# Redesigning a minibinder against a ribonuclease P protein

A phenylalanine on the target sat at the heart of this site, with side chains from two helices of the binder gathered around it. The target was the ribonuclease P protein component from Marinifilaceae, possibly one domain of it; in bacteria this protein assists the RNA that trims precursor tRNAs. Structures and outcomes on this page were computed, not measured, so whether any design really binds is unknown.

Target sequence: MTRKTRFTFEKAERLTHKILIGKLFSEGNGFTCYPFRVVWKAADLHSDYPAQVAITVSKRNFKHAVKRNLLKRRIREIYRLNKHKLYEELEKKEVQIAFMLVYLPKKIMETKDMEEQLKKALQRIPREYEKHSKPTETGSSVHHDSAD

Starting binder, a 94-residue minibinder: DKKLKKAVYKFLKDALKVLRKYRKAKKKGKASKDDEDEADSVISKIFAAIQFLQNMGLTDKKMDKIADKLVEADEKGDIEEFEEEIEKYLDLLQ

Folding the sequences together gives this model.
């Protein structure tokens, strides 16, 4: 089942399911990777893709739709070009992830710098998953109760 | 949706408890790395939830103004101001 590398961003790769988004807040985990705040959760996406992402930009900081849509498009383009390492890691772990990228700054970061940071955020997600999903086997804490 | 607003309300109440505990520990120099990571996670989830409500058309101008103040407080590292603005946001969300 080898997937040819694609630089598209299909509808099935977009996180739009309201119930799942609600679970990101109640059951998910977050971290900061400036200019992004990232919230993620392992979930059954009912999709052939290993991830679904929602990209949010503040309407308050970017009141003009043209600038706001430009920023969203720029983030989507960076994601399209850099998602494949994330997909490979998630497929190896046999897990699907729903996540949100929250852009908070008032200024549009330069594309090169934004790409560097988004790549770091994407690399961090699988590491965060392993850290939160296997607390009992790695010996990271003495107060786990695993018998295995 | 009514269900989404209710879920965000409950989350924000619980998140406020985590932030209050963190502020108290930080003031006394007792905040662990795990405490800082938990606060970072909770703040990230707060912003995600608020921006999602905004995008769904479930906020008014007053709520959006508070969201701006939350960003400013976060940028300054002013946890006390951040908590106060969350309390105001909760009142409007109810």
């Amino acid at each position: 089942m080898t997937r040819k590398t694609r630089f598209t961003f299909e509808k099935a790769e977009r996180l739009t399911h309201k119930i799942l988004i609600g679970k990101l807040f109640s059951e998910g985990n977050g971290f900061t990777c400036y200019p992004f705040r990232v919230v993620w959760k392992a979930a059954d996406l009912h999709s052939d893709y290993p991830a679904q992402v929602a990209i949010t930009v503040s309407k308050r900081n970017f009141k003009h739709a043209v600038k706001r849509n430009l920023l969203k498009r720029r983030i989507r383009e960076i994601y399209r070009l850099n998602k494949h390492k994330l997909y490979e890691e998630l497929e190896k772990k046999e897990v699907q992830i729903a996540f949100m990228l929250v852009y908070l700054p008032k200024k549009i970061m330069e594309t090169k710098d934004m790409e560097e940071q988004l790549k770091k955020a994407l690399q961090r997600i699988p590491r965060e998953y392993e850290k939160h999903s296997k607390p009992t086997e790695t010996g990271s804490s003495v107060h786990h109760d695993s018998a295995d | 949706d009514k269900k989404l607003k209710k879920a965000v309300y409950k989350f924000l109440k619980d998140a406020l408890k985590v932030l209050r505990k963190y502020r108290k520990a930080k003031k006394k120099g007792k905040a662990s790395k795990d405490d800082e990571d938990e606060a970072d996670s909770v703040i990230s989830k707060i912003f995600a939830a608020i921006q999602f409500l905004q995008n769904m058309g479930l906020t008014d101008k007053k709520m959006d103004k508070i969201a701006d103040k939350l960003v400013e407080a976060d940028e300054k590292g002013d946890i006390e101001e951040f908590e106060e603005e969350i309390e105001k946001y909760l009142d409007l969300l109810q």

The phenylalanine is Phe25 of the target. In the starting model, Val8 and Phe11 from the binder's helix 1 met it, along with Lys45, Ala48, Ala49 and Phe52 from helix 2. Further along helix 2, the binder's Asp40 and Ser44 reached the target's Thr32, Phe31 and Arg37, while Ser41 sat against Gly30. Helix 3 added acidic residues facing the target's Arg37 and Arg60. Each round below changed one or two binder residues in the template, meaning the best design so far.

## 1. A7L

The substitution A7L, in helix 1 of the binder, improved the modelled interface, and the new design became the template. Ala7 had made no lasting contact with the target. Leu7 reached the target's Gly22 and Phe25, probably because its larger hydrophobic side chain could extend the greasy surface around that ring. One contact was lost elsewhere: the binder's Gln51 no longer hydrogen-bonded to Thr56.

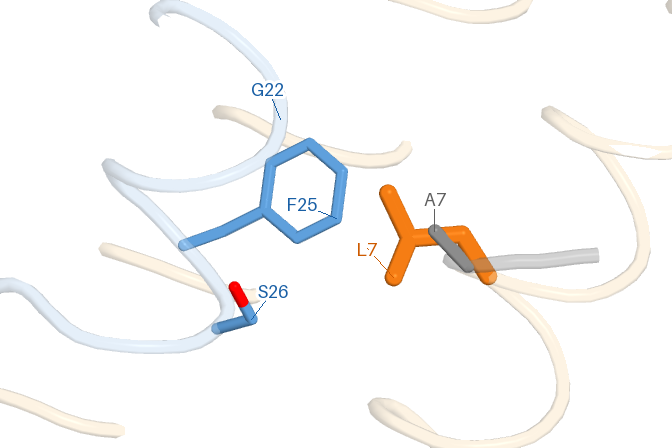
Close-up of A7L, with the old side chain in gray, the new one in orange and the target's Gly22, Phe25 and Ser26 in blue. In every panel, a dashed line is a polar contact in that particular model; the description keeps to bonds found in a majority of the models.

## 2. A48V

The substitution A48V, in the middle of helix 2, was expected to hurt binding badly, so the template stayed as it was. Ala48 had rested against the target's Val39. With valine there, the prediction no longer settled on a trustworthy arrangement of the two proteins, so there were no new contacts to read. Valine is just as hydrophobic in character but bulkier, which suggests that space was short at this point.

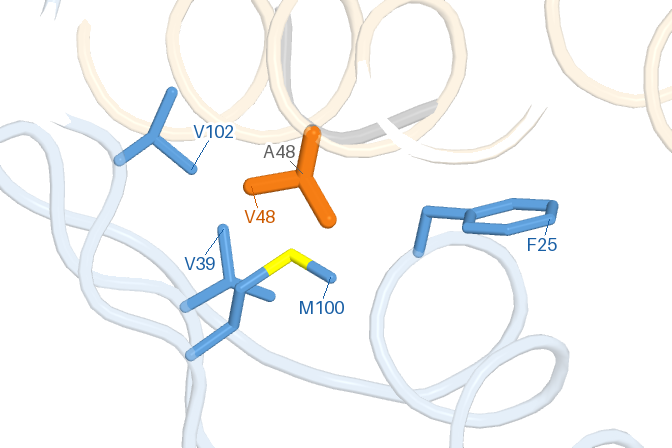
Close-up of A48V, with the variant laid onto the earlier design's pose and the target's Phe25, Val39, Met100 and Val102 drawn.

## 3. K28A

The substitution K28A, at the far end of helix 1, left predicted binding essentially unchanged, and the template was kept. Neither Lys28 nor Ala28 made a lasting contact with the target. Removing a positive charge here apparently mattered little because the residue lay outside the interface.

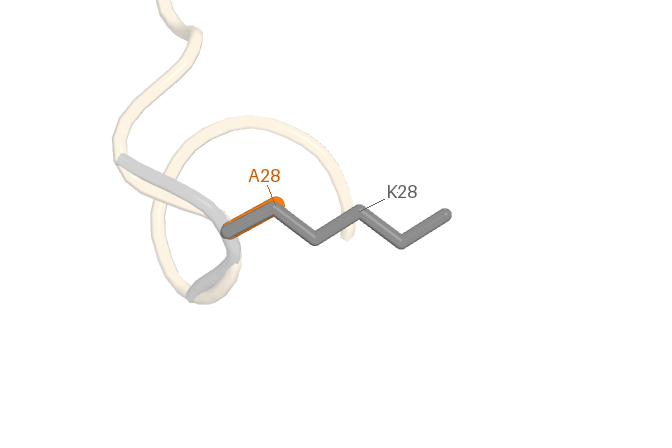
Close-up of K28A, where no target residue is close enough to be drawn.

## 4. F11N with D40L

The paired substitutions F11N, in helix 1, and D40L, in helix 2, were predicted to make binding much weaker, and the template was not replaced. Asn11 still touched the target's Phe25, as Phe11 had. Asp40 had hydrogen-bonded to Thr32, through both its side chain and its backbone, and had formed a salt bridge with Arg37. Leu40 kept none of this, as expected of a side chain with neither charge nor polar groups.

Nearby, the binder's Ile43 lost its contact with Arg37, Ser44 its hydrogen bond to the backbone of Phe31, and Phe47 its contact with Leu104; Lys45 gained a contact with Gly28. The larger visible loss was at residue 40, but the round could not separate the two changes.

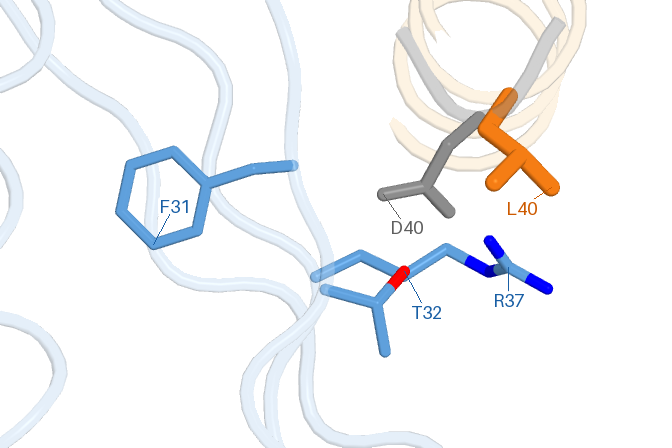
Close-up of D40L, with the target's Phe31, Thr32 and Arg37 drawn.

## 5. S44F with F52K

Together, S44F and F52K, both in helix 2, caused a large predicted loss of binding, and the template carried on unaltered. Ser44 had touched Gly30 and Arg37 of the target, with hydrogen bonds to Arg37 and to the backbone of Phe31. Phe52 had covered Ile21 and Phe25. In the new model the binder took up a different position: Phe44 lay against the target's Leu70, and Lys52 had no lasting contact.

A charged lysine was probably a poor replacement for an aromatic ring beside Ile21 and Phe25. How much each substitution contributed remained unknown.

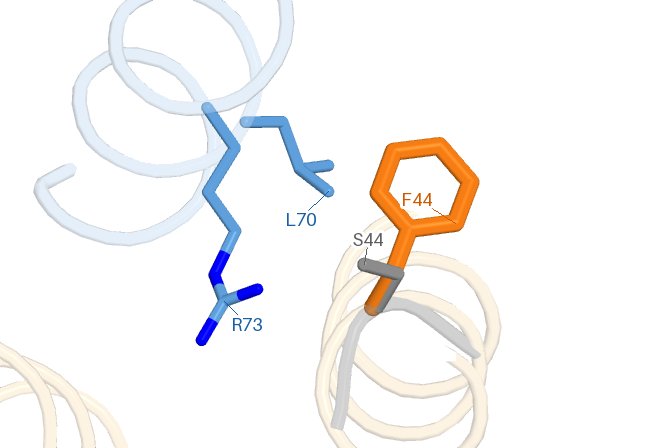
Close-up of S44F, with the old binder laid onto the new pose and the target's Leu70 and Arg73 drawn.

## 6. I43F

With I43F, in helix 2, the modelled interface deteriorated, though not drastically, and the template was retained. Ile43 had leaned on the target's Arg37; Phe43 made only a glancing contact with it. Both side chains are hydrophobic, so polarity does not account for the result. The larger ring may have fitted less well, but the contacts alone do not settle the matter.

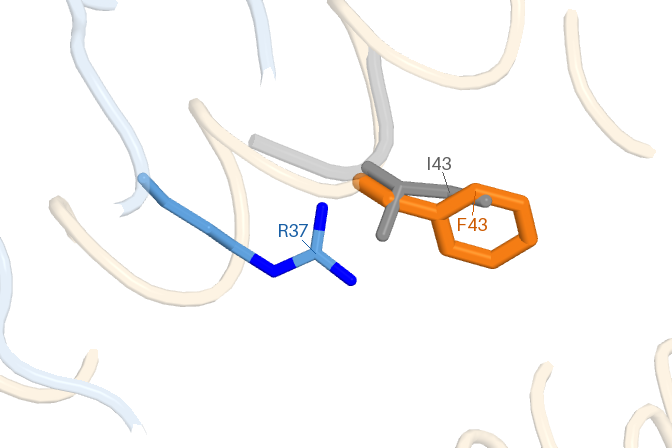
Close-up of I43F, with the target's Arg37 drawn.

## 7. S41L

The substitution S41L, in helix 2, was predicted to bind far more weakly, leaving the template in place. Ser41 had sat against the target's Gly30 and hydrogen-bonded to its backbone. The leucine variant gave no reliable bound model. Leucine cannot make that hydrogen bond and is much larger than serine; either property could have been the problem.

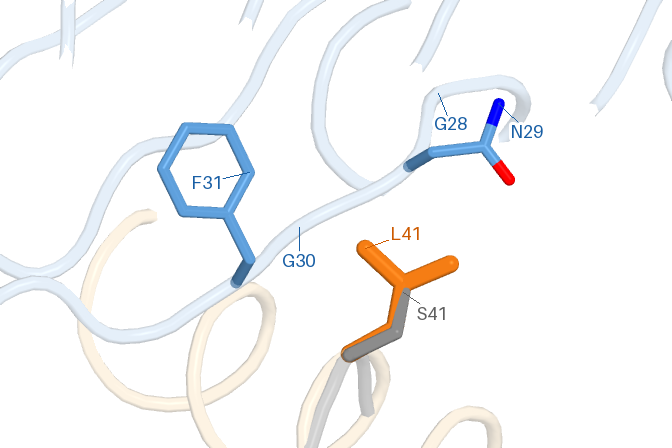
Close-up of S41L, with the variant laid onto the earlier design's pose and the target's Gly28, Asn29, Gly30 and Phe31 drawn.

## 8. L7G with A48R

The pair L7G, in helix 1, and A48R, in helix 2, reduced predicted binding, and the template was unchanged. Gly7 lost the contacts that Leu7 had made with the target's Gly22 and Phe25. Ala48 had touched Val39, but the binder now sat differently, with Arg48 against Leu70 and near the target's Arg74, another positive charge.

Losing a hydrophobic side chain and bringing two positive charges together would both be expected to hurt. Their shares could not be told apart.

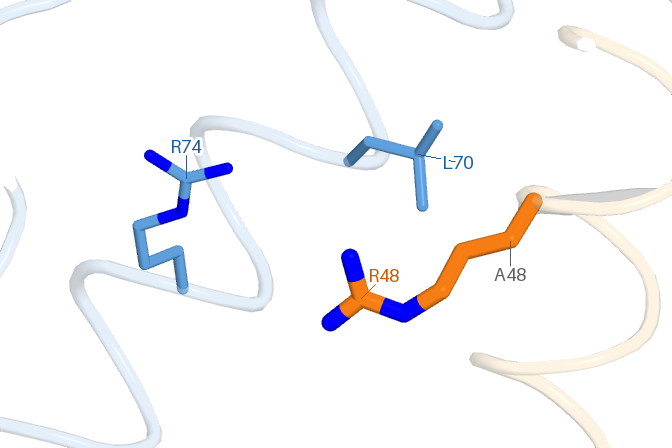
Close-up of A48R, with the old binder laid onto the new pose and the target's Leu70 and Arg74 drawn.

## 9. D37F

The substitution D37F, near the start of helix 2, was expected to hurt binding severely, so the template was held. Asp37 had formed a salt bridge with the target's Lys131. Phenylalanine carries no charge and could not replace that bridge, which may be part of the explanation. The variant yielded no dependable bound arrangement, so its own contacts could not be judged.

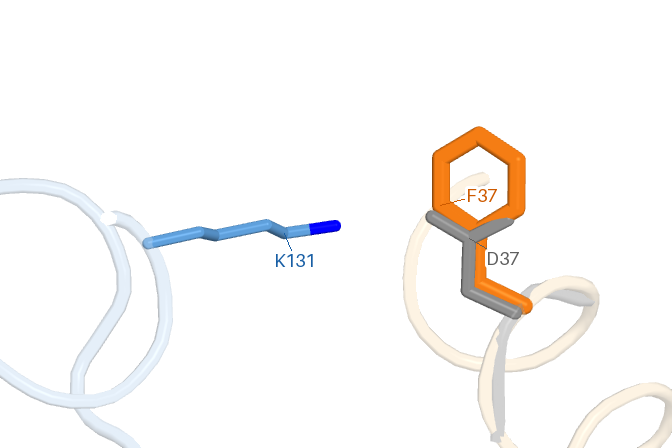
Close-up of D37F, with the variant laid onto the earlier design's pose and the target's Lys131 drawn.

## 10. A48M

The substitution A48M, in helix 2, brought a steep drop in predicted binding, and the template stood. Ala48 had touched the target's Val39. In the variant's model the binder had moved, and Met48 lay against Leu70 instead. Methionine is hydrophobic but long, so size again seems the likelier obstacle at this position.

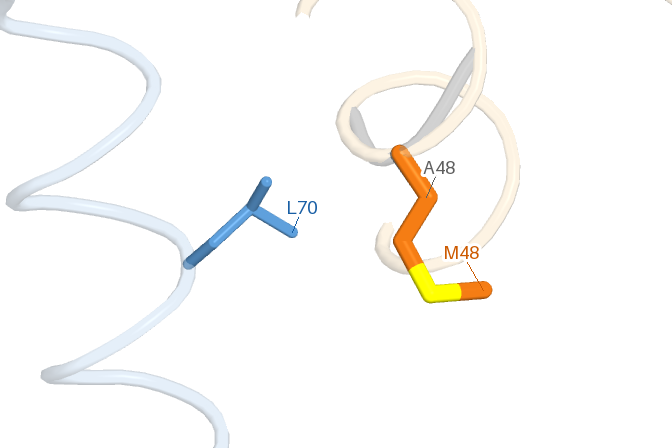
Close-up of A48M, with the old binder laid onto the new pose and the target's Leu70 drawn.

## 11. D14K with V71Y

Combining D14K, in helix 1, with V71Y, in helix 3, left predicted binding about the same, and the template was not updated. Residue 14 made no lasting contact with the target as either aspartate or lysine. Val71 had only brushed the target's Arg60, and Tyr71 only brushed Ser58. With so little contact before or after, the flat result is unsurprising, although small opposing effects could have cancelled.

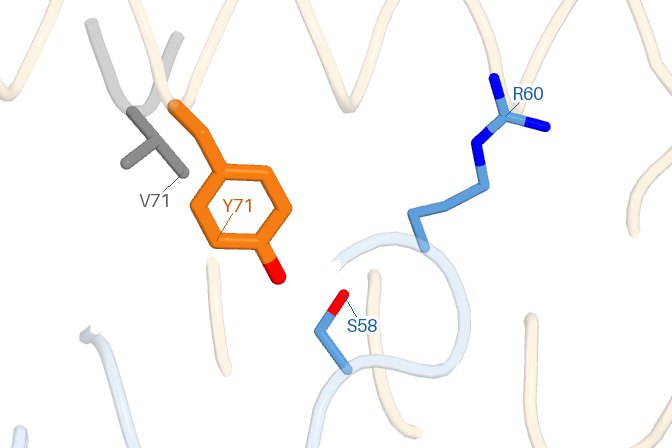
Close-up of V71Y, with the target's Ser58 and Arg60 drawn.

## 12. Q51I

For Q51I, in helix 2, predicted binding was practically unchanged, and the template remained. Gln51 had touched the target's Thr56 and Ser58, and Ile51 touched the same two residues. The binder's Gln54 also gained a hydrogen bond to Ser58. Gln51 had no hydrogen bond to the target in this template, which may be why a nonpolar side chain could stand in for it.

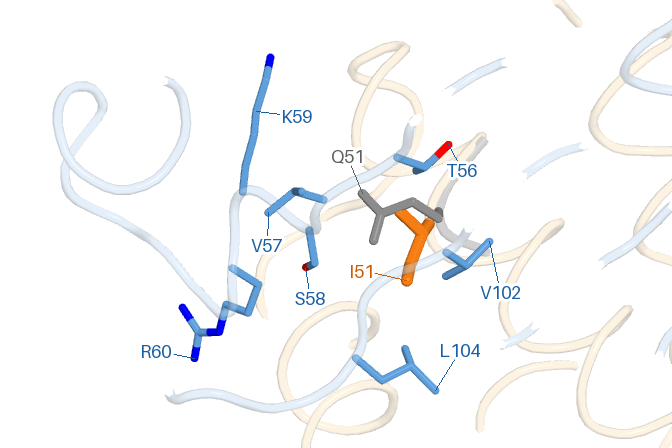
Close-up of Q51I, with the target's Thr56, Val57, Ser58, Lys59, Arg60, Val102 and Leu104 drawn.

## 13. F52H

The substitution F52H, in helix 2, was predicted to weaken binding greatly, and the template was kept. Phe52 had covered the target's Ile21 and Phe25. With histidine the prediction found no convincing bound arrangement. Histidine is also aromatic, but smaller and more polar, so it was probably less at home against these hydrophobic residues.

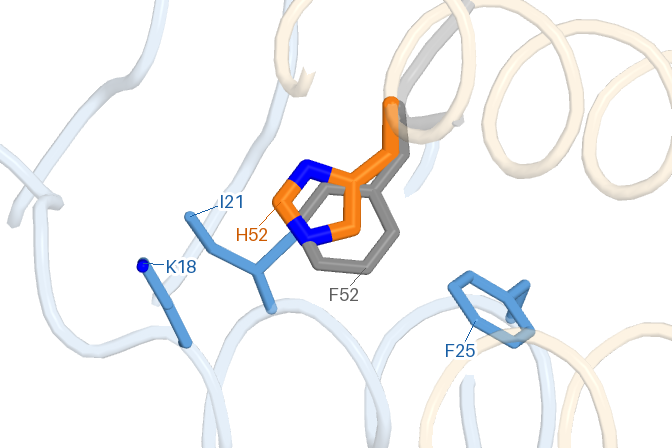
Close-up of F52H, with the variant laid onto the earlier design's pose and the target's Lys18, Ile21 and Phe25 drawn.

## 14. A49D with M56Y

The double change A49D and M56Y, both in helix 2, made the modelled interface much worse, and the template did not change. Ala49 had touched the target's Phe25, and Met56 had touched Lys18. The binder shifted to another position, in which neither Asp49 nor Tyr56 kept a lasting contact. A negative charge was probably unwelcome beside Phe25, but the round did not isolate either substitution.

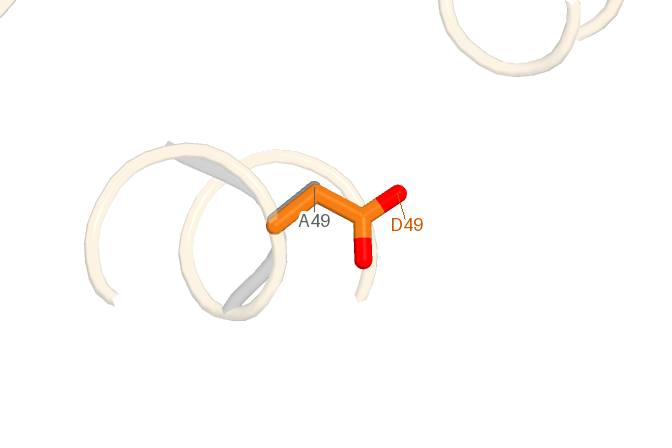
Close-up of A49D, with the old binder laid onto the new pose and no target residue close enough to be drawn.

## 15. K45R

The substitution K45R, in helix 2, was predicted to bind more tightly, and it entered the template. Lys45 had touched the target's Phe25 and Val39 and hydrogen-bonded to the backbone of Gly28. Arg45 kept all of these, added hydrogen bonds to the backbone of Phe25 and Ser26, and also touched Gly28 and Asn29. The positive charge was the same, so the gain probably came from arginine's larger polar group, which can form several hydrogen bonds at once.

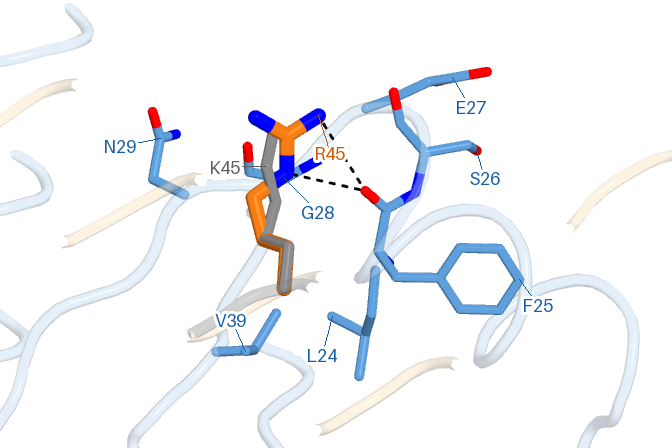
Close-up of K45R, with the target's Leu24, Phe25, Ser26, Glu27, Gly28, Asn29 and Val39 drawn.

## 16. V42T with N55D

The pair V42T and N55D, both in helix 2, improved predicted binding, and both substitutions joined the template. Residue 42 made no lasting contact with the target before or after. Asn55 had only grazed Thr56 and Val57, whereas Asp55 hydrogen-bonded to Thr56.

Elsewhere on the binder, Gln51 gained a hydrogen bond to Thr56, Gln54 a contact with Lys59, and Asp64 a salt bridge with Lys59. Arg45 lost its contact with Gly28, and Asp68 its salt bridge with Arg60. A negative charge at residue 55 may have suited this lysine-rich and arginine-rich edge of the target, but the contribution of V42T was not tested separately.

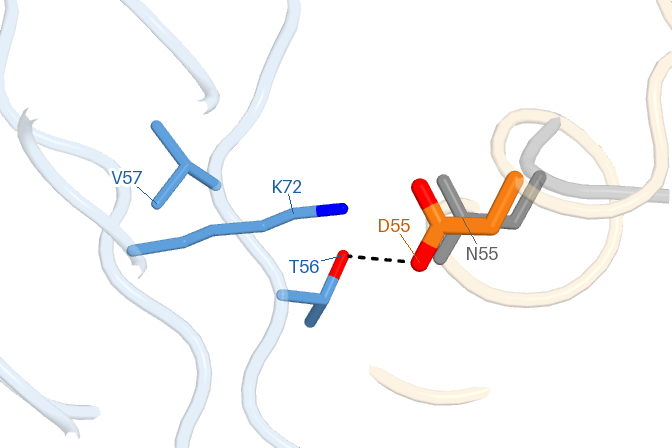
Close-up of N55D, with the target's Thr56, Val57 and Lys72 drawn.

## The best design

The design from round 16 was the best overall, with a predicted interface far better than the starting one. It carried A7L, V42T, K45R and N55D.

Final binder: DKKLKKLVYKFLKDALKVLRKYRKAKKKGKASKDDEDEADSTISRIFAAIQFLQDMGLTDKKMDKIADKLVEADEKGDIEEFEEEIEKYLDLLQ

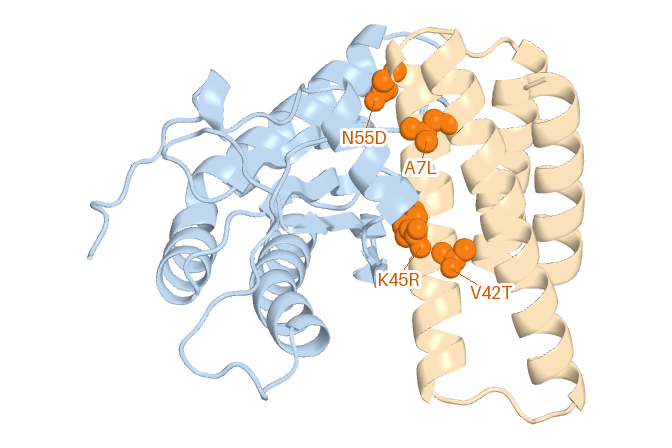
The whole final complex, with the target in pale blue, the binder in pale orange and the side chains that differ from the start as orange spheres.

## What this target wants from a binder

The predictions favored a hydrophobic cluster around the target's Phe25. Leucine at binder position 7 helped when tested alone, and phenylalanine at 52 was clearly preferred to histidine; lysine there also failed, though alongside another change. Val8 and Phe11 completed the cluster, but Phe11 was never tested by itself.

Small residues were favored where the helix ran close to the target. Position 48 wanted alanine: valine and methionine each did much worse, and arginine did worse in a pair. Position 41 wanted serine, beside Gly30. Ser44 and Ala49 probably belong to the same group, but both were changed only in pairs. At 43, isoleucine was preferred to phenylalanine.

The charged and polar positions called for matching partners. Arginine at 45 was favored for its hydrogen bonds to the target's backbone, and aspartate at 37 for its salt bridge with Lys131. Aspartate at 40, facing Thr32 and Arg37, looked valuable, and aspartate at 55 promising, though neither was isolated.

Position 51 accepted glutamine or isoleucine in the template where they were compared, and position 28, away from the target, accepted alanine. The main things to avoid were bulk at 41 and 48, loss of the acid at 37, and polar or charged replacements for Phe52.